# A minibinder against a DUF2097 domain-containing protein

The starting design is a 91-residue minibinder that lays its β-sheet against a DUF2097 domain-containing protein from Methanobacteriaceae.

Target: MVKKITMDCDEAVEYIRNNVKRFDTLELSYHRVFTPGEVVNVEEYDCEEGKSCRLQVQVESELGNTVELDMEEIKDDLIEIKHVPNGAEGTTVITIEACDSDME

Starting binder: GKKKKVRKKKFKRYIDLGRLEVFVSALQYEGKPIRVSIYVVKVREERGYLLDVYNIDISSDRLITSEDIDKIAEVVRKIVLSNKKYRKLIQ

Predicted starting complex, target first:
């Protein structure tokens, strides 16, 4: 079963903070970068604009590295999130609307 | 909207190395360290597949400028070009 949702970038960060856990499969598209991988950790933190998070993801690539992604750094460039919870019954595909930031 | 009262600087630089692209991101809130993140991306069929991310916190008593990130990007370019792991992937 595939659930499709549309949200803005701040809501997408909130979704990740609240719903993404270790061992989940997560595929992020931001700018022209595609990051398919398995979630190792989700670390919530406070920033001046509210709560955010850092993801540690074992990237599905020939190098197989675990990387840290800071959602405050990439949220304005987010296009799509595909989330498959570990052991769950379905897939969630999130389309991100243009963020509220006016980049100059 | 952009009505947040948080003063910040955000810069992005892209380094085209053919089969690799390097994306340098800098984010700084006023009074906080500069967060520099370096994404090494393998380019395949118009899509970039992430290989590595390097995250660096830099202490600063001032806000980062466009000139600062340009210097950081040039250093990053040199480091990536000198790394045998990445040079092999460029071939």
């Amino acid at each position: 079963m595939v659930k499709k949702i549309t949200m803005d970038c701040d809501e997408a960060v909130e979704y990740i903070r609240n719903n993404v856990k270790r061992f989940d499969t997560l595929e992020l598209s931001y700018h022209r970068v595609f990051t398919p991988g398995e979630v190792v950790n989700v670390e919530e933190y406070d920033c001046e604009e509210g709560k955010s998070c850092r993801l540690q993801v074992q990237v599905e690539s020939e190098l197989g590295n675990t990387v840290e992604l800071d959602m405050e750094e990439i949220k304005d460039d987010l296009i799509e999130i595909k989330h498959v919870p570990n052991g769950a019954e379905g897939t969630t595909v999130i389309t991100i609307e243009a963020c509220d930031s006016d980049m100059e | 909207g952009k009505k947040k009262k948080v003063r910040k600087k955000k810069f992005k630089r892209y380094i085209d190395l053919g089969r690799l692209e390097v994306f340098v991101s800098a984010l700084q809130y006023e009074g906080k360290p500069i967060r520099v993140s370096i994404y090494v991306v393998k380019v395949r069929e118009e899509r970039g597949y992430l290989l590595d991310v390097y995250n660096i916190d830099i202490s600063s008593d001032r806000l980062i400028t466009s000139e600062d990130i340009d210097k950081i990007a040039e250093v990053v370019r040199k480091i990536v070009l000198s790394n045998k792991k990445y040079r092999k992937l460029i071939q």

The binder's fourth strand pairs with the target backbone around F34, and binder L50 rests against target V33 and T35. On the third strand, Y39 meets target Y30 and I74 and hydrogen-bonds to E73. On the first, K8, K10 and K12 form salt bridges with target E49, D76 and D77, respectively.

All structures and binding changes here are computed, not measured. Each variant is built on the baseline, the best design so far.

## K32->R

Should the binder carry K32->R, its predicted affinity holds steady. The loop lysine only grazes target E48, whereas arginine forms a salt bridge with it. Binder Y29 meanwhile loses its hydrogen bond to target E49, perhaps offsetting the gain. K32 stays.

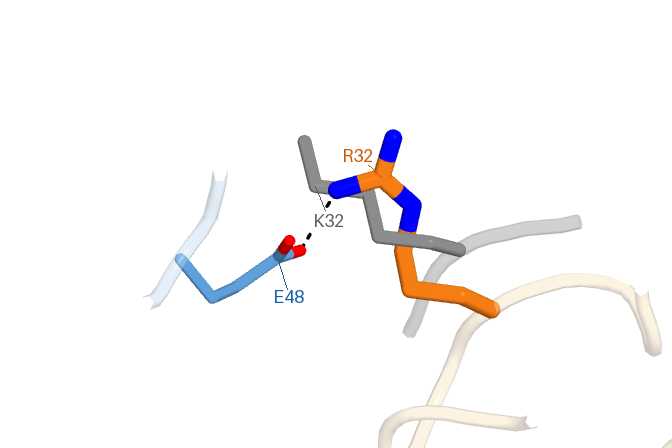
K32->R beside target E48, with the old side chain gray, the new one orange and target residues blue. Dashes in these pictures mark polar contacts in a single prediction; the description keeps to bonds found in a majority of the models.

## L50->Y

With L50->Y, predicted binding comes out far weaker than for the baseline. The variant cannot be placed reliably on the target, so its contacts are unknown. Tyrosine is probably too bulky for leucine's place against target V33 and T35. L50 stays.

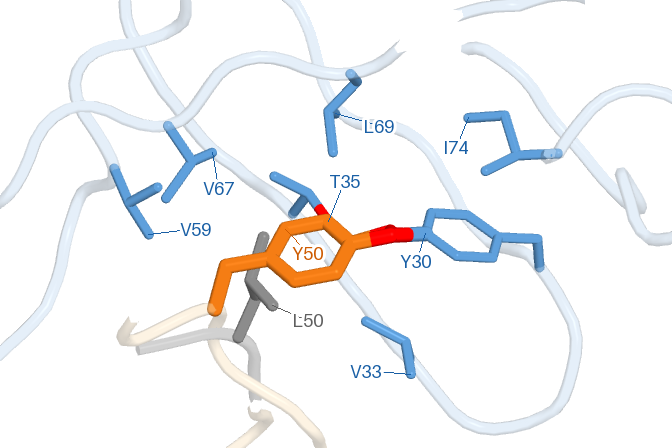
L50->Y among target Y30, V33, T35, V59, V67, L69 and I74.

## V6->L

The predicted verdict on V6->L is little change. Valine in this loop touches target E48 and E49, while leucine touches only E48. A larger hydrophobic group seems to offer these acidic residues little, and it is not kept.

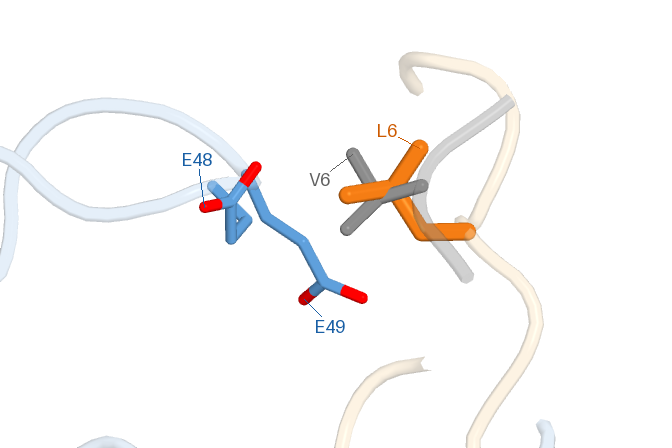
V6->L beside target E48 and E49.

## Y49->V

Should the binder carry Y49->V, its predicted affinity rises. This fourth-strand position trades contact with target F34 for S61. Farther away, binder K8 gains a salt bridge to target D102, and binder K10 a backbone hydrogen bond with target E104, so the benefit may be indirect. This becomes the baseline.

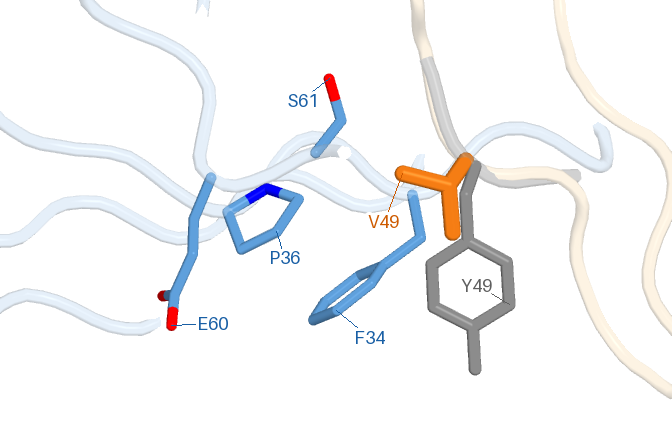
Y49->V with target F34, P36, E60 and S61.

## V6->N, L27->N, Y39->N and G48->M

With V6->N, L27->N, Y39->N and G48->M, modelled binding comes out far weaker. Binder N39 hydrogen-bonds to target Y30 but gives up tyrosine's contacts with L69, E73 and I74. Binder N6 leaves target E48, and binder K8 loses its salt bridges. These losses apparently outweigh binder N27's new hydrogen bond to target E73, even though M48 still pairs with target F34. None is kept.

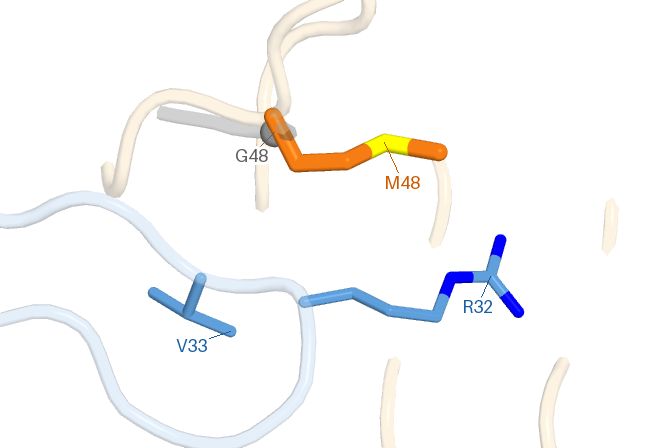
G48->M beside target R32 and V33.

## F11->Y

For F11->Y, the computed verdict is steady binding. The first-strand phenylalanine touches target E104, while tyrosine finds no lasting partner, suggesting that this contact matters little. F11 stays.

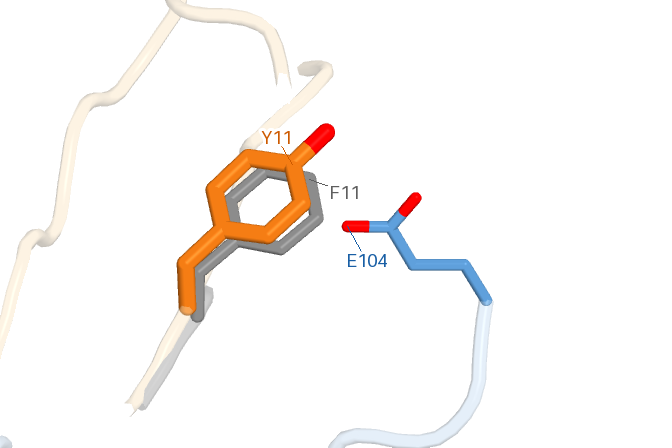
F11->Y near target E104.

## F23->V, G48->P, V49->Y and I90->M

Should the binder carry F23->V, G48->P, V49->Y and I90->M, its affinity is expected to rise. Second-strand position 23 shifts from target Y30 and V33 to H31. The restored Y49 lies against target F34 and P36, and P48 keeps the backbone bond to F34, possibly stiffening the binder's strand. Helical position 90 makes no lasting contact either way. No single edit can be credited, and all four enter the baseline.

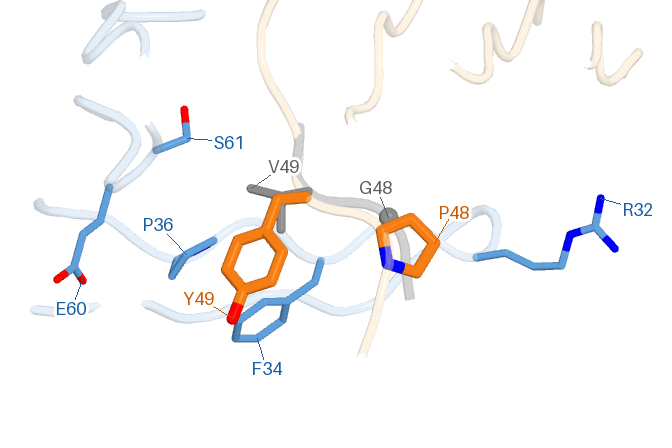
V49->Y and G48->P with target R32, F34, P36, E60 and S61.

## K3->R and V41->A

With K3->R and V41->A, predicted binding comes out stronger. The loop lysine only brushes target D10, but arginine forms salt bridges with target D10, E49 and E72 and hydrogen-bonds to the K51 backbone, despite target K75 nearby. Its broad guanidinium group plausibly suits this acidic cluster, though the edit is not tested alone. Third-strand A41 keeps valine's contact with target V33. Both carry forward.

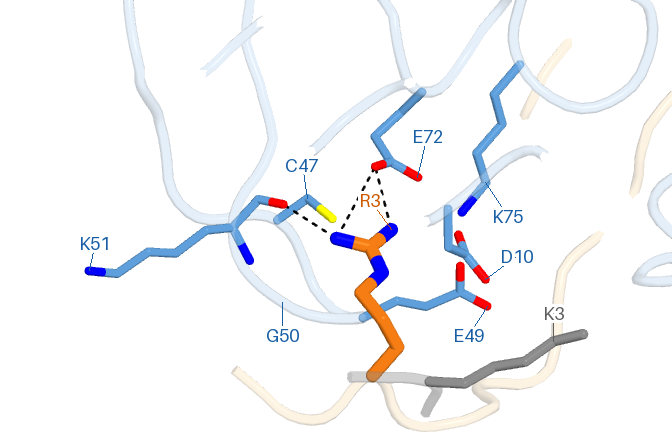
K3->R among target D10, E49, G50, K51, E72 and K75.

## R35->S

The predicted verdict on R35->S is no real change. The third-strand arginine pairs with target D70 but sits near the positive target R54. Serine removes both attraction and repulsion, which may cancel. R35 stays.

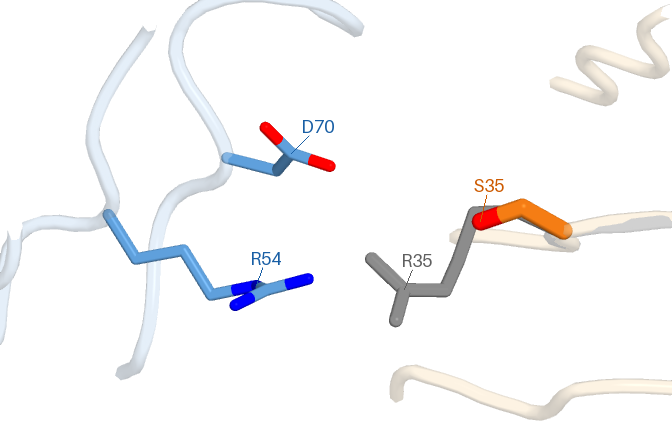
R35->S near target R54 and D70.

## K8->E and Y39->F

Should the binder carry K8->E and Y39->F, its predicted affinity falls sharply. The charge reversal removes the salt bridge to target E49, and phenylalanine lacks the hydroxyl that bonds to target E73. Binder R3 also loses its bridge to target D10. Either edit could be responsible, and both are dropped.

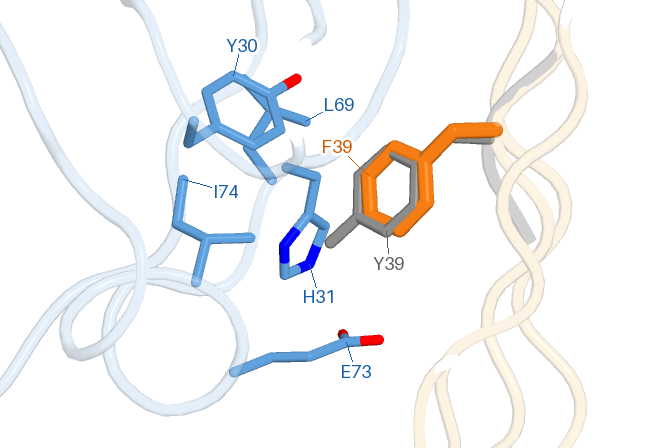
Y39->F among target Y30, H31, L69, E73 and I74.

## K5->E

With K5->E, computed binding about equals the baseline's. This loop lysine only skims target E49 and D100, and glutamate makes no lasting contact, so there seems little to lose. K5 stays.

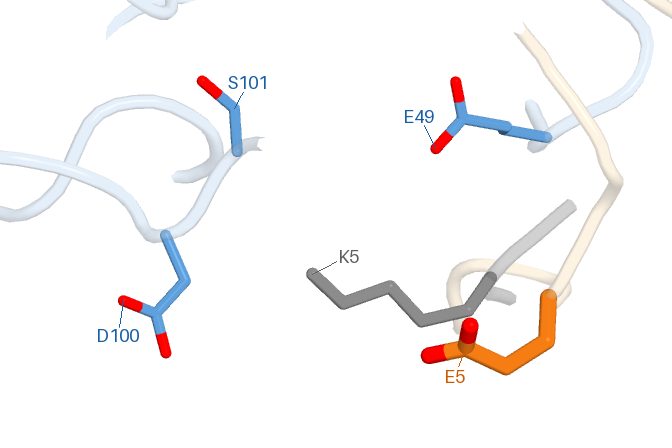
K5->E near target E49, D100 and S101.

## R7->L, K12->R, Y14->F and Y39->R

For R7->L, K12->R, Y14->F and Y39->R, the prediction is weaker binding. Position 7 stays off the interface, R12 still pairs with target D77, and F14 still meets target H31 and R32. The likeliest cost is R39, which loses tyrosine's close packing and its hydrogen bond to target E73. The baseline stands.

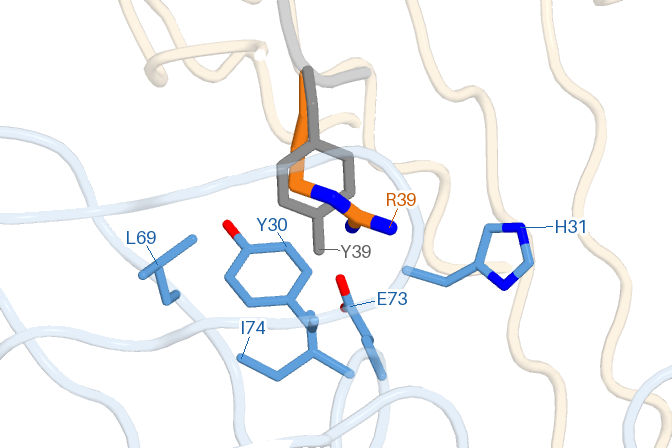
Y39->R among target Y30, H31, L69, E73 and I74.

## R35->Q

Should the binder carry R35->Q, its modelled affinity holds level. A neutral hydrogen bond replaces the salt bridge to target D70, and the repulsion from target R54 disappears, apparently an even trade. It is not adopted.

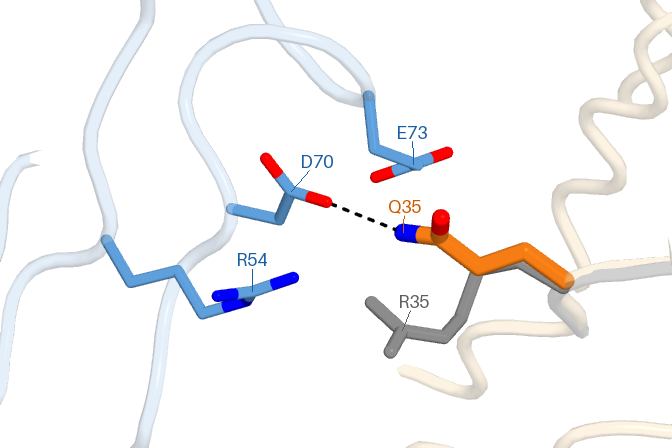
R35->Q with target R54, D70 and E73.

## K12->E, L27->Q, R35->E and Y39->F

With K12->E, L27->Q, R35->E and Y39->F, predicted binding comes out far weaker. Binder E12 now faces target D77, and binder E35 faces target D70 and E73, turning salt bridges into likely repulsion. Binder F39 again lacks the hydrogen bond to target E73, while position 27 shifts from target E72 to E73. The costs cannot be separated, and nothing is kept.

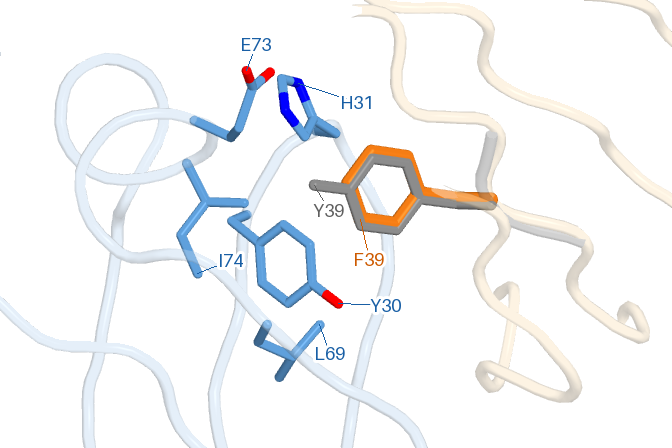
Y39->F with target Y30, H31, L69, E73 and I74.

## R3->L, K12->P, S25->N and L89->H

The computed verdict on R3->L, K12->P, S25->N and L89->H is weaker binding. Leucine abandons the target's acidic cluster, and proline loses the bridge to target D77. Binder N25 keeps a hydrogen bond to target E73 and helical H89 gains one to target E62, but these apparently fail to compensate. The baseline stands.

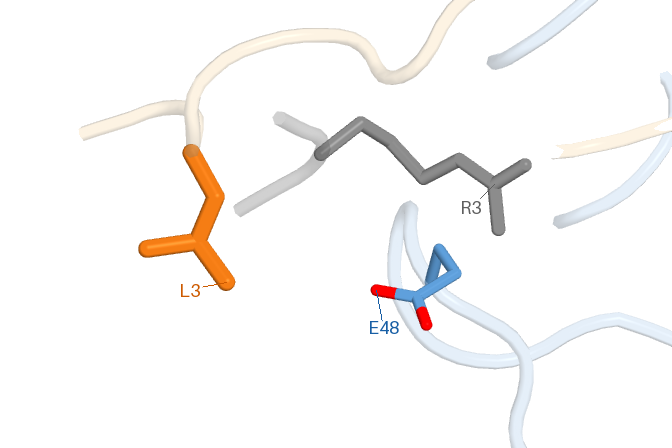
R3->L near target E48, with the old binder laid onto the new pose.

## R35->Y

Should the binder carry R35->Y, its expected affinity stays about the same. The ring lies against target D70 and E73, so packing seems able to stand in for arginine's mixed charge contacts. R35 remains.

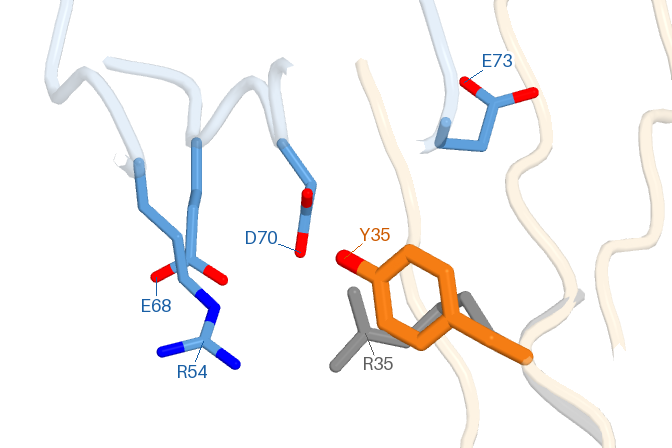
R35->Y with target R54, E68, D70 and E73.

## K4->R

With K4->R, predicted binding comes out level with the baseline. The loop keeps its backbone bond to target E49 and adds a hydrogen bond to the backbone of target E48, perhaps too exposed to water to help. K4 stays.

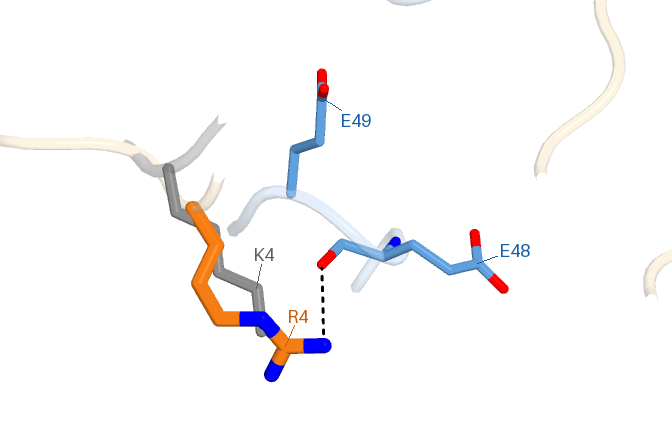
K4->R beside target E48 and E49.

## Y14->D and S25->Y

For Y14->D and S25->Y, the modelled verdict is steady binding. Binder D14 forms a salt bridge with target R32. Binder Y25 trades serine's hydrogen bond to target E73 for one to D77 and reaches I74 and M103. Binder R3, S37 and Y39 lose some packing, which may balance the gains. Neither edit is kept.

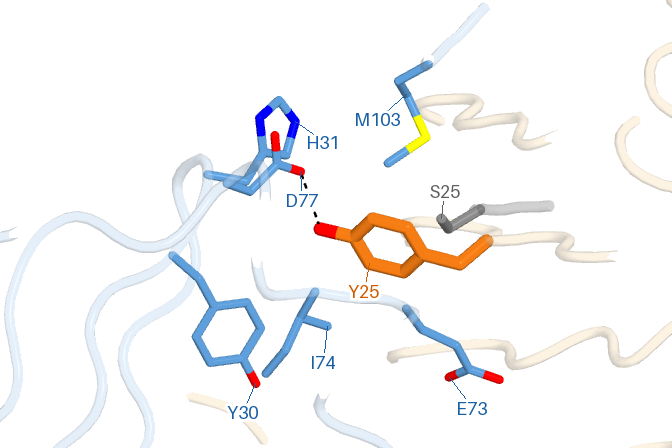
S25->Y among target Y30, H31, E73, I74, D77 and M103.

## S37->W

Should the binder carry S37->W, its predicted affinity holds steady. This third-strand position keeps contact with target E73 and adds D70, but binder K12, L27 and Y39 lose some packing. The bulk seems merely to redistribute contacts, and S37 stays.

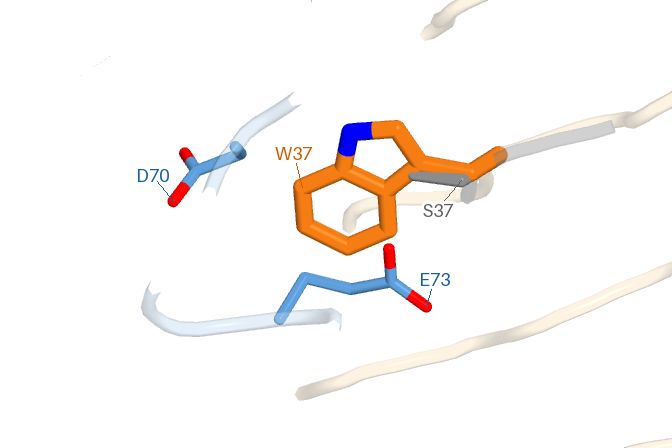
S37->W beside target D70 and E73.

## The final design

The best design carries K3->R, F23->V, V41->A, G48->P and I90->M. It is predicted to bind far more strongly than the start, with a confidently modelled interface.

Final binder: GKRKKVRKKKFKRYIDLGRLEVVVSALQYEGKPIRVSIYVAKVREERPYLLDVYNIDISSDRLITSEDIDKIAEVVRKIVLSNKKYRKLMQ

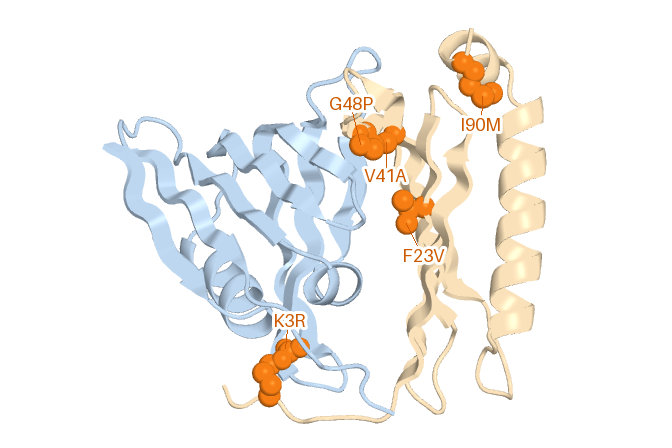
The final complex, with the target pale blue, the binder pale orange and side chains that differ from the start as orange spheres.

## What this target wants

The predictions favor a binder strand paired with target F34, with leucine rather than a bulky tyrosine at position 50, against target V33, T35 and V59. They also favor binder Y39, whose ring meets target Y30 and I74 while its hydroxyl reaches E73. Every variant replacing it fares worse, though always alongside other edits.

Around this core, they favor positive side chains facing the target's acids: binder R3 at target D10, E49 and E72, and binder K8, K10 and K12 at target E49, D76 and D77. Binder position 35 tolerates serine, glutamine or tyrosine, and extra contacts at 4, 32 or 37 bring no clear predicted gain. The changes to avoid appear to be crowding position 50, removing Y39, stripping the charge from position 3, and placing acids at 8 or 12.